The target is a HicB-like antitoxin domain-containing protein from Bacillota. Its binding site spans strands bearing isoleucines and charged residues, an adjoining helical surface and several loops.

Target sequence: MKYNYYVEIIDINGHDRFIFRLPKELKVVEIFLNSDIQSEEIANRVLDYCTKVQNGMLEEDIINGNNCRVSIKPDYVQIQDRYAEDNDIVTIETSELMLLIDAFVLEKKKFIASNSAKK

Starting minibinder, 91 residues long: GLKEFMEGSKEAREAMNVAELEEVLIIFIPIEEELLKAQAGLQAAVAEDPDDEEANAALAYVKRLLGRLFRIFLHLLLEFEDKRREEERRQ

The predicted pose of the binder on its target:
């Protein structure tokens, strides 16, 4: 994995909130993961689209999430925060985005399991 | 309130103290919960009838609101944590 990440868990009046953090140049990817990858099912659907585009089964795919527009190509993905003032678009290698999605899901599962155990 | 806060949020959240940031976060938690419930219900309705124009429009609207909310929540959470840590160091 080319890009570092870390997890922040922030307590708000007894409610823990999970945040997956990326380097500054990947801010739009960070927003995409935290705001649009709301379940493992959604993550798996995005990974499947990435795989199909890489394998030539799809020419290109465009996904609209809650916050971001995602344009998937074989070698790279363009992610745009549709609500940012500066119209930020970030480009990331397709394979690296897939690794970050896997890491996000893994860390989110750890958080959910840990948070459930407190009850 | 929410629309105005979402549009000017960087300057507004930087101006708030820890207690004000916490109050805003607490107010938005039930709003997030209601929007997530609405999204789930609309996704199910569209799955049953993909040609339902009203359900598709409502789903698109709720997805837009959630996108704005998740982005604002992210920035509010980070600002709150930074200021909370800063207060702890000054004590």
């Amino acid at each position: 994995m080319k890009y570092n990440y870390y997890v922040e868990i922030i307590d708000i009046n007894g409610h823990d909130r999970f945040i997956f953090r990326l380097p500054k140049e990947l801010k739009v990817v960070e927003i995409f993961l935290n705001s649009d990858i709301q379940s493992e099912e959604i993550a798996n659907r995005v990974l499947d689209y990435c795989t199909k585009v890489q394998n030539g089964m799809l020419e290109e795919d465009i996904i609209n999430g809650n916050n971001c527009r995602v344009s998937i190509k074989p070698d790279y993905v363009q992610i745009q925060d549709r609500y940012a003032e500066d119209n930020d678009i970030v480009t990331i290698e397709t394979s690296e985005l897939m690794l970050l999605i896997d890491a996000f899901v893994l860390e989110k599962k750890k958080f959910i399991a840990s948070n459930s155990a407190k009850k | 309130g929410l629309k105005e806060f979402m549009e000017g949020s960087k300057e507004a959240r930087e101006a708030m103290n820890v207690a004000e940031l916490e109050e805003v976060l607490i107010i938005f938690i039930p709003i997030e919960e209601e929007l997530l419930k609405a999204q789930a219900g609309l996704q199910a309705a569209v799955a049953e009838d993909p040609d339902d124009e009203e359900a598709n429009a409502a789903l698109a609207y709720v997805k837009r609101l959630l996108g704005r909310l998740f982005r604002i929540f992210l920035h509010l959470l980070l600002e709150f944590e930074d200021k909370r840590r800063e207060e702890e160091r000054r004590q």

Binder helix 2 lies against target I12, N13, H15 and R17, while helix 3 stretches from target Y83 to I10. All structures and binding outcomes here are computed, and none is measured. Each mutant is compared with the parent, the best design so far, and its substitutions carry forward only if it improves on that parent.

## Mutant 1: position 64

R to L at position 64 is predicted to be tolerated. The helix 3 arginine rests against target Y83, whereas leucine finds no lasting partner, so this contact appears dispensable.

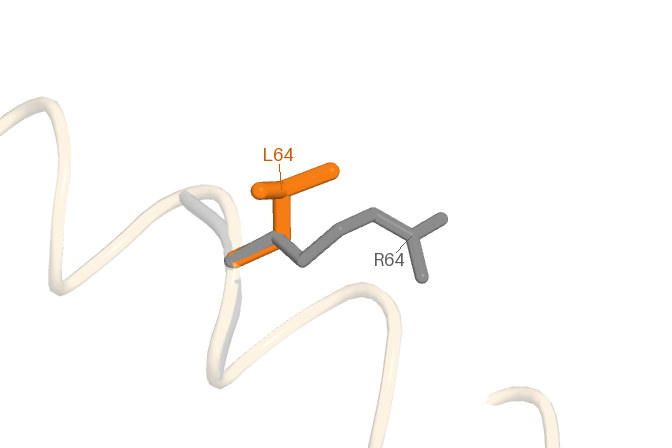
R to L at position 64, old side chain gray and new orange, with no target residue (otherwise blue) near enough to draw. These views use one predicted model apiece and draw its polar contacts as dashes; the text follows the consensus of the predictions, so the two can differ.

## Mutant 2: positions 32 and 68

E to I at position 32 with R to M at position 68 is computed to be unfavorable. In the parent, E32 forms a salt bridge with target R17, and R68 touches target Y83. Both charges disappear, but the mutant cannot be placed reliably and the two effects cannot be separated.

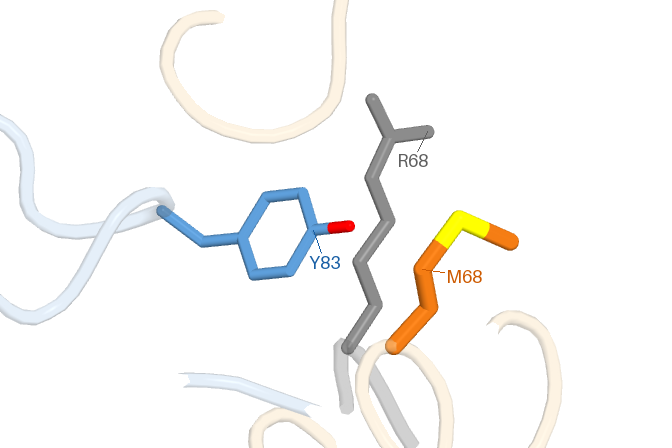
R to M at position 68, with target Y83.

## Mutant 3: positions 25 and 68

With L to G at position 25 and R to K at position 68, the binder is predicted to bind worse. Its placement is uncertain. Glycine removes the side chain that covers target I12 and may loosen helix 2, though the milder change beside target Y83 could also contribute.

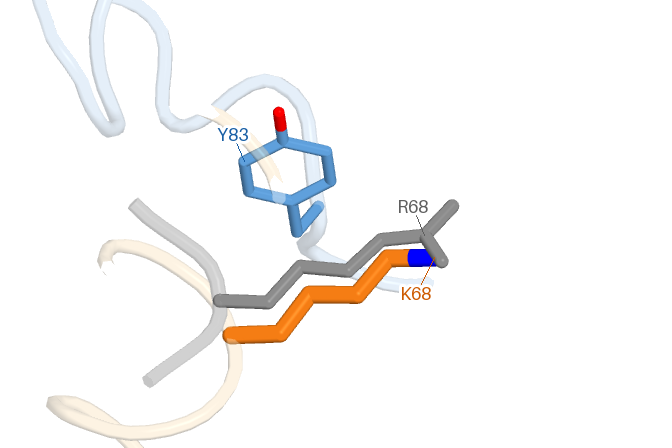
R to K at position 68, with target Y83.

## Mutant 4: positions 22 and 78

E to K at position 22 with L to D at position 78 is computed to be neutral. Position 22 loses only glancing contacts. D78 trades packing against target I19 and R21 for salt bridges to R21 and K27. Hydrogen bonds appear elsewhere while binder L77 and F80 lose packing, so gains and losses may cancel.

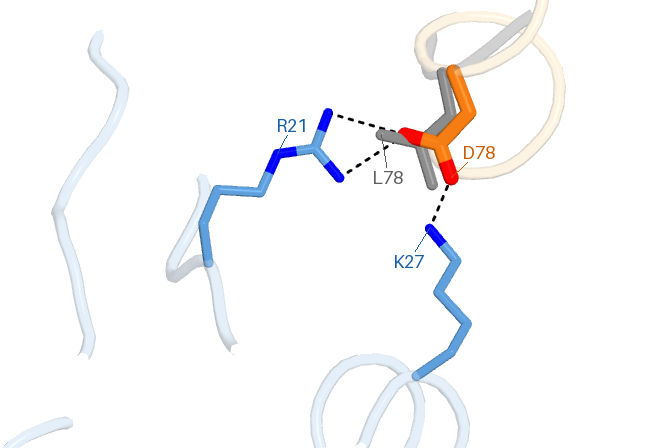
L to D at position 78, with target R21 and K27.

## Mutant 5: positions 78 and 81

L to R at position 78 with E to T at position 81 is predicted to be tolerated. R78 pairs with target E30 but also approaches the positive R21, perhaps offsetting the attraction. T81 keeps the contact with target I10.

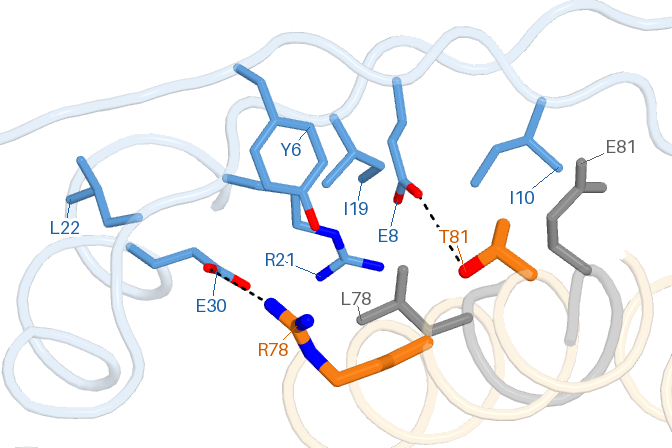
L to R at position 78 and E to T at position 81, with target I10, I19, R21 and E30.

## Mutant 6: positions 67 and 77

G to N at position 67 with L to Q at position 77 leaves predicted binding about the same. The asparagine adds hydrogen bonds to target Q38 and N66. Q77 hydrogen-bonds to target R17 but gives up leucine's contacts with I10, I12 and I19. Polar gains may balance the lost packing.

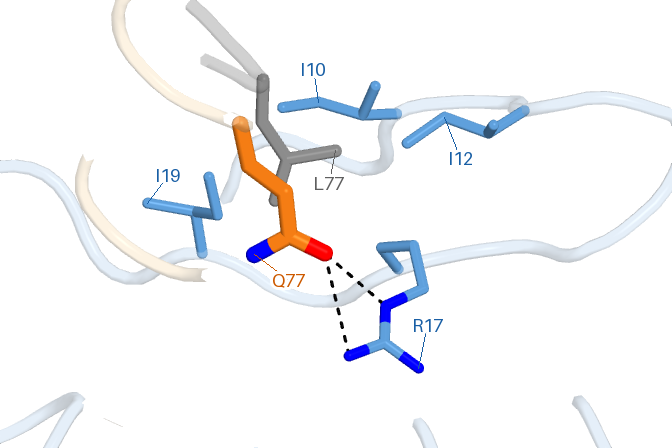
L to Q at position 77, with target I10, I12, R17 and I19.

## Mutant 7: position 71

R to Y at position 71 is predicted to be advantageous, and this mutant becomes the parent. The helix 3 arginine engages only target Y83. Tyrosine nestles among target I31, S35, N67, D81 and Y83 and hydrogen-bonds to D81, so a ring with a polar tip seems to suit this mixed surface. Binder L2 and K3 also reach target Y83.

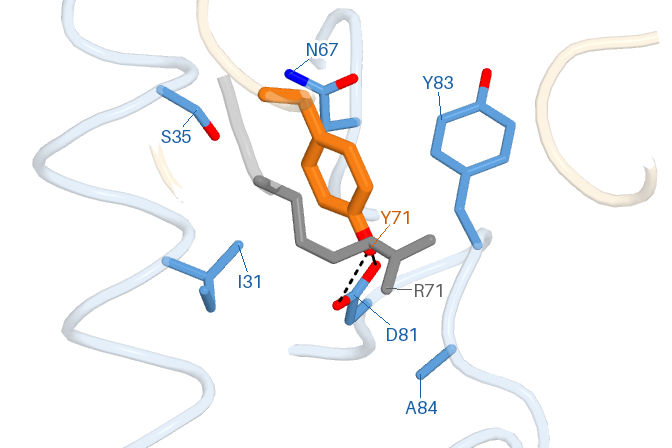
R to Y at position 71, with target I31, S35, N67, D81 and Y83.

## Mutant 8: positions 32 and 78

E to I at position 32 with L to W at position 78 is predicted to be severely damaging. No dependable pose emerges. Isoleucine cannot keep the salt bridge to target R17, and tryptophan may crowd target I19 and R21, but either explanation is tentative.

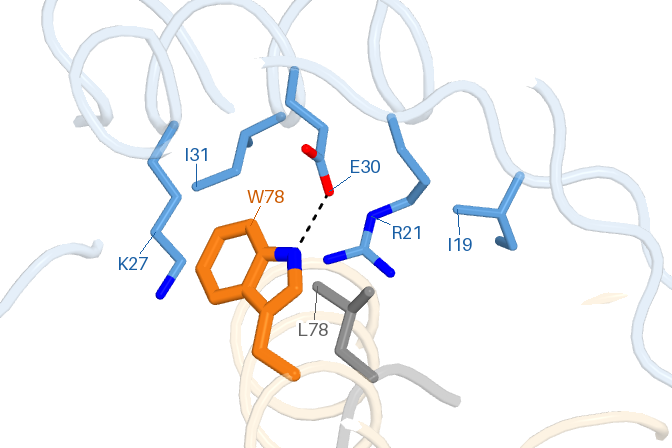
L to W at position 78, with target I19, R21, K27, E30 and I31.

## Mutant 9: position 7

E to K at position 7 is computed to be neutral. The helix 1 glutamate only grazes target E85. Lysine lies against it without forming a salt bridge, which may be why the opposite charge brings no clear benefit.

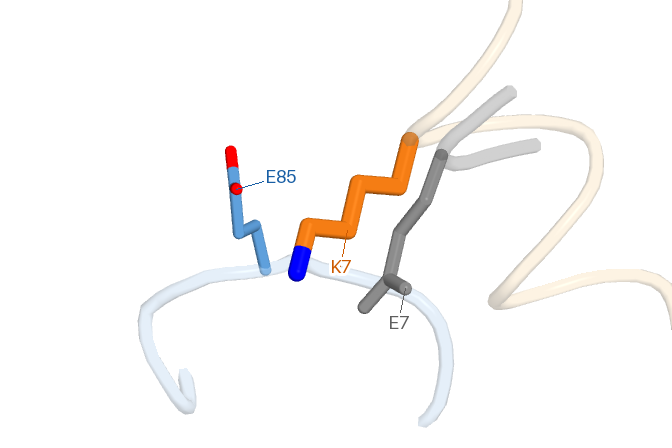
E to K at position 7, with target E85.

## Mutant 10: positions 70 and 73

F to Y at position 70 with F to E at position 73 is computed to be favorable, and both carry forward. Y70 retains the contacts with target S35 and Q38, while E73 turns simple packing against target R17 into a salt bridge. That charge pair is the likelier source of the gain, though neither substitution is tested alone.

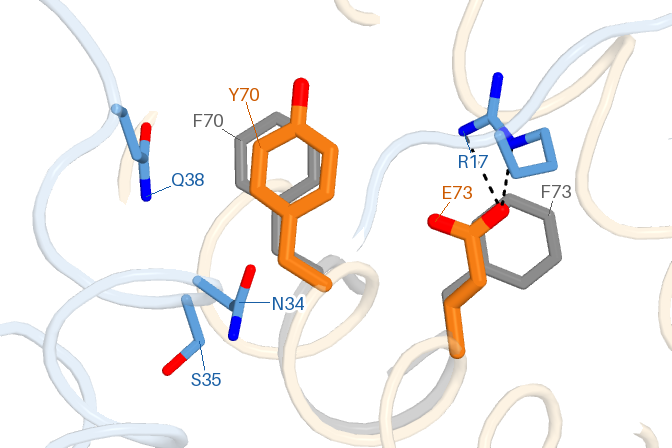
F to Y at position 70 and F to E at position 73, with target R17, N34, S35 and Q38.

## Mutant 11: position 25

With L to K at position 25, the binder is predicted to bind far worse. The parent's leucine meets target I12, and the mutant has no trustworthy pose. Together with mutant 3, this suggests a need for a nonpolar side chain here.

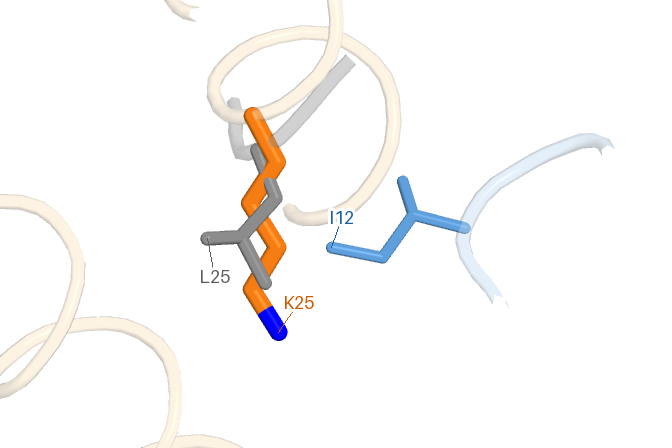
L to K at position 25, with target I12.

## Mutant 12: position 77

L to W at position 77 is computed to be strongly unfavorable. Tryptophan keeps target I10 and I19 but loses I12 and R17, and binder L74 and L78 shed contacts too. The large ring probably prevents helix 3 from seating closely.

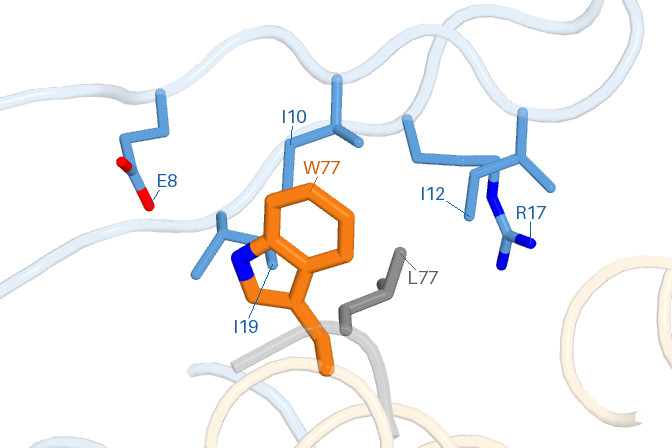
L to W at position 77, with target I10, I12, R17 and I19.

## Mutant 13: positions 2 and 81

With L to F at position 2 and E to R at position 81, the binder is predicted to bind better and becomes the parent. F2 keeps leucine's contact with target Y83. R81 replaces a like-charge encounter with target E8 by a salt bridge, although it sits near target R21. The charge reversal plausibly helps, but F2 may share the credit.

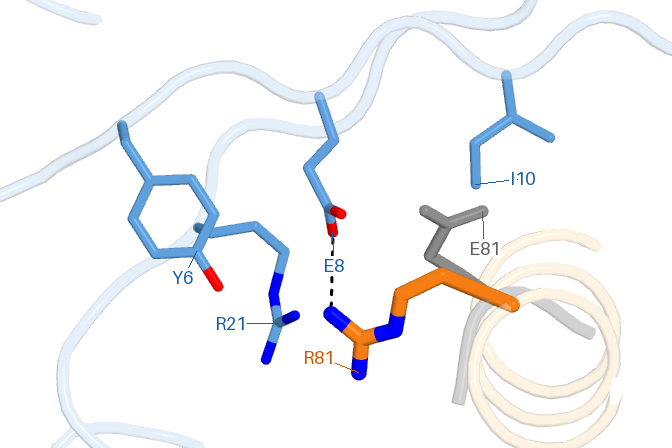
E to R at position 81, with target Y6, E8, I10 and R21.

## Mutant 14: positions 77 and 85

L to S at position 77 with R to F at position 85 is predicted to be damaging. Serine scarcely reaches the isoleucine patch that leucine covers, and F85 loses the salt bridge to target E8. Either loss could account for the decline.

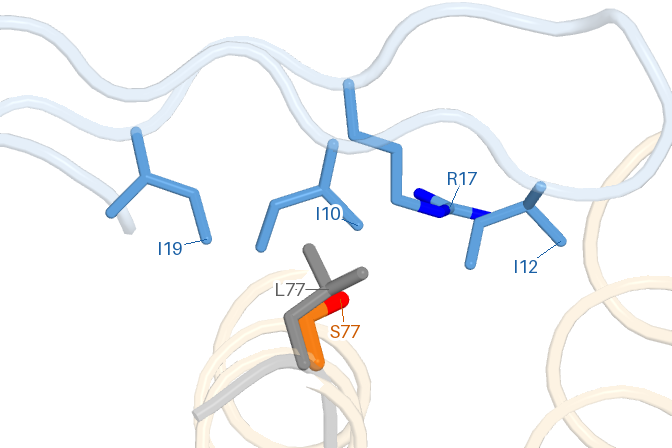
L to S at position 77, with target I10, I12, R17 and I19.

## Mutant 15: positions 25 and 32

L to P at position 25 with E to A at position 32 is computed to be highly unfavorable. Proline still touches target I12 but may distort helix 2, while alanine drops the salt bridge to target R17. Binder K3 and Y71 also lose contact with target Y83.

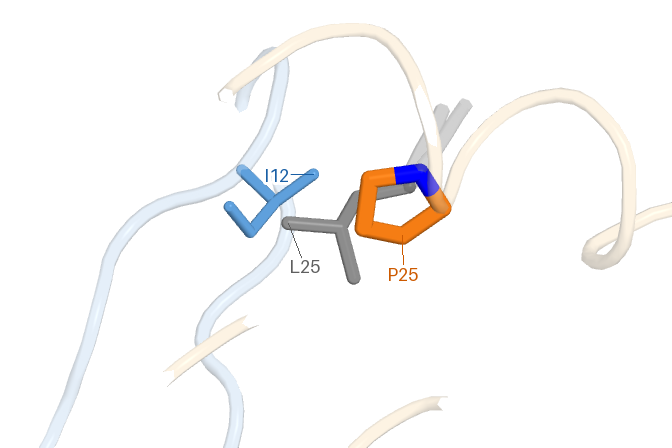
L to P at position 25, with target I12.

## Mutant 16: positions 3 and 63

K to N at position 3 with K to S at position 63 is predicted to be very damaging. N3 loses the hydrogen bond to target N87 and most contact with Y83. S63 loses backbone hydrogen bonds with target Q38 and N66, and binder Y71 no longer bonds to target D81. The shorter side chains may lack the necessary reach.

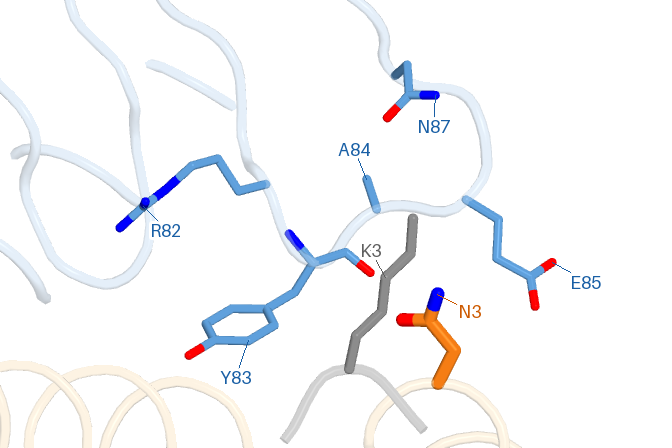
K to N at position 3, with target Y83, E85 and N87.

## Mutant 17: position 66

With L to N at position 66, the binder is predicted to bind much worse. Both side chains merely brush the target, so direct contacts do not explain this. Binder K63, Y70 and Y71 each lose a contact, suggesting that the leucine helps position helix 3.

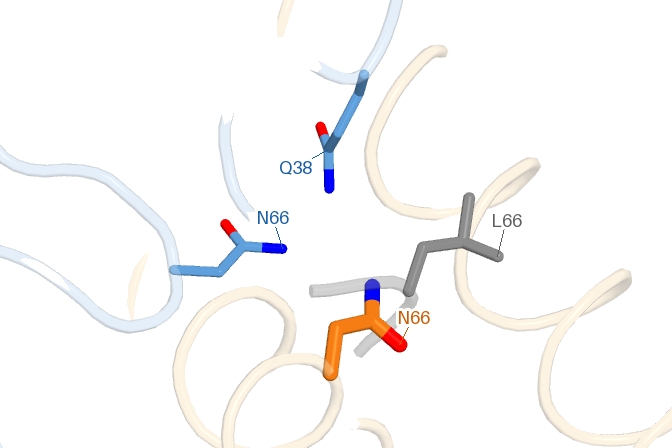
L to N at binder position 66, with target Q38 and N66.

## Mutant 18: position 29

I to V at position 29 is predicted to be tolerated. The smaller side chain loses target I12 but keeps H15. New contacts from binder E22 to target N13 and binder L78 to target I19 may compensate.

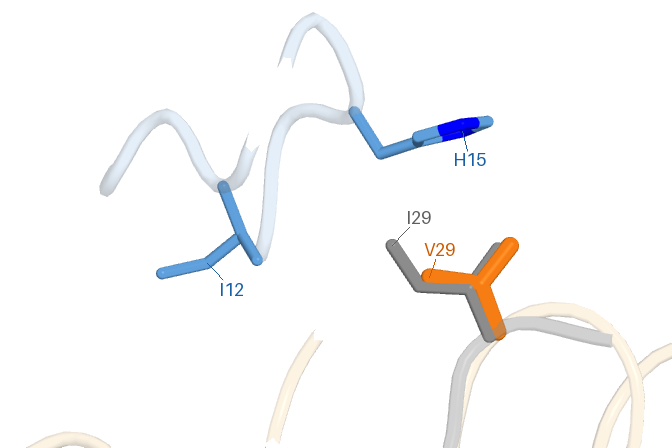
I to V at position 29, with target I12 and H15.

## Mutant 19: positions 29 and 32

I to V at position 29 with E to P at position 32 is computed to be strongly unfavorable. V29 again keeps only target H15. Since it is tolerated alone, proline is the likely cause: it removes the salt bridge to target R17 and may kink helix 2.

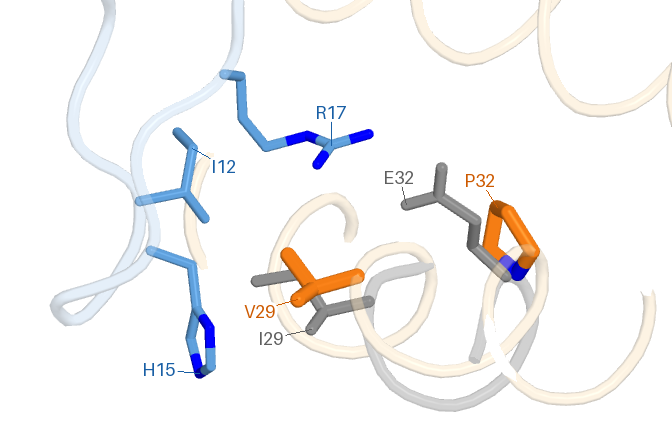
I to V at position 29 and E to P at position 32, with target I12, H15 and R17.

## The resulting design

Mutant 13 is the best overall and is predicted to bind far better than the start. It carries L to F at position 2, F to Y at position 70, R to Y at position 71, F to E at position 73 and E to R at position 81.

Final sequence: GFKEFMEGSKEAREAMNVAELEEVLIIFIPIEEELLKAQAGLQAAVAEDPDDEEANAALAYVKRLLGRLYYIELHLLLEFRDKRREEERRQ

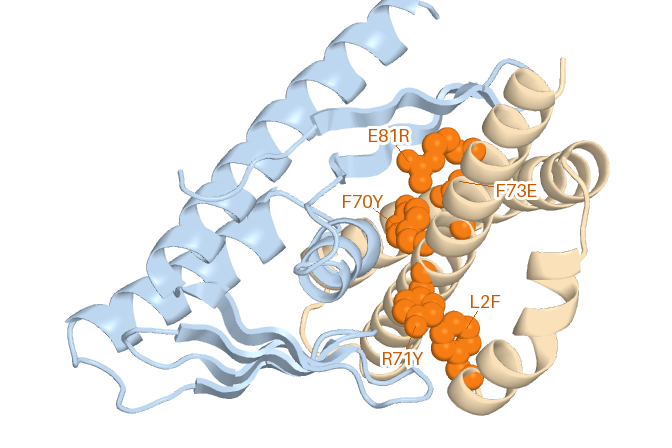
The final complex, target pale blue and binder pale orange, with side chains that differ from the start as orange spheres.

## What this target wants

The predictions favor moderately sized nonpolar side chains at binder positions 25, 29 and 77, over the target's I10, I12 and I19 patch. Around it they favor complementary charges: glutamates at 32 and 73 for target R17, and arginines at 81 and 85 for target E8, although these preferences rest on paired substitutions. The clearest single gain is tyrosine at 71, reaching target D81 and Y83. The best design also has aromatic rings at 2 and 70 and lysines at 3 and 63.

Binder positions 7, 64 and 78 appear permissive. The predictions argue against lysine or glycine at 25, tryptophan at 77, proline in helix 2, giving up E32, shortening both lysines at 3 and 63, and replacing L66 with asparagine, even though that leucine hardly meets the target.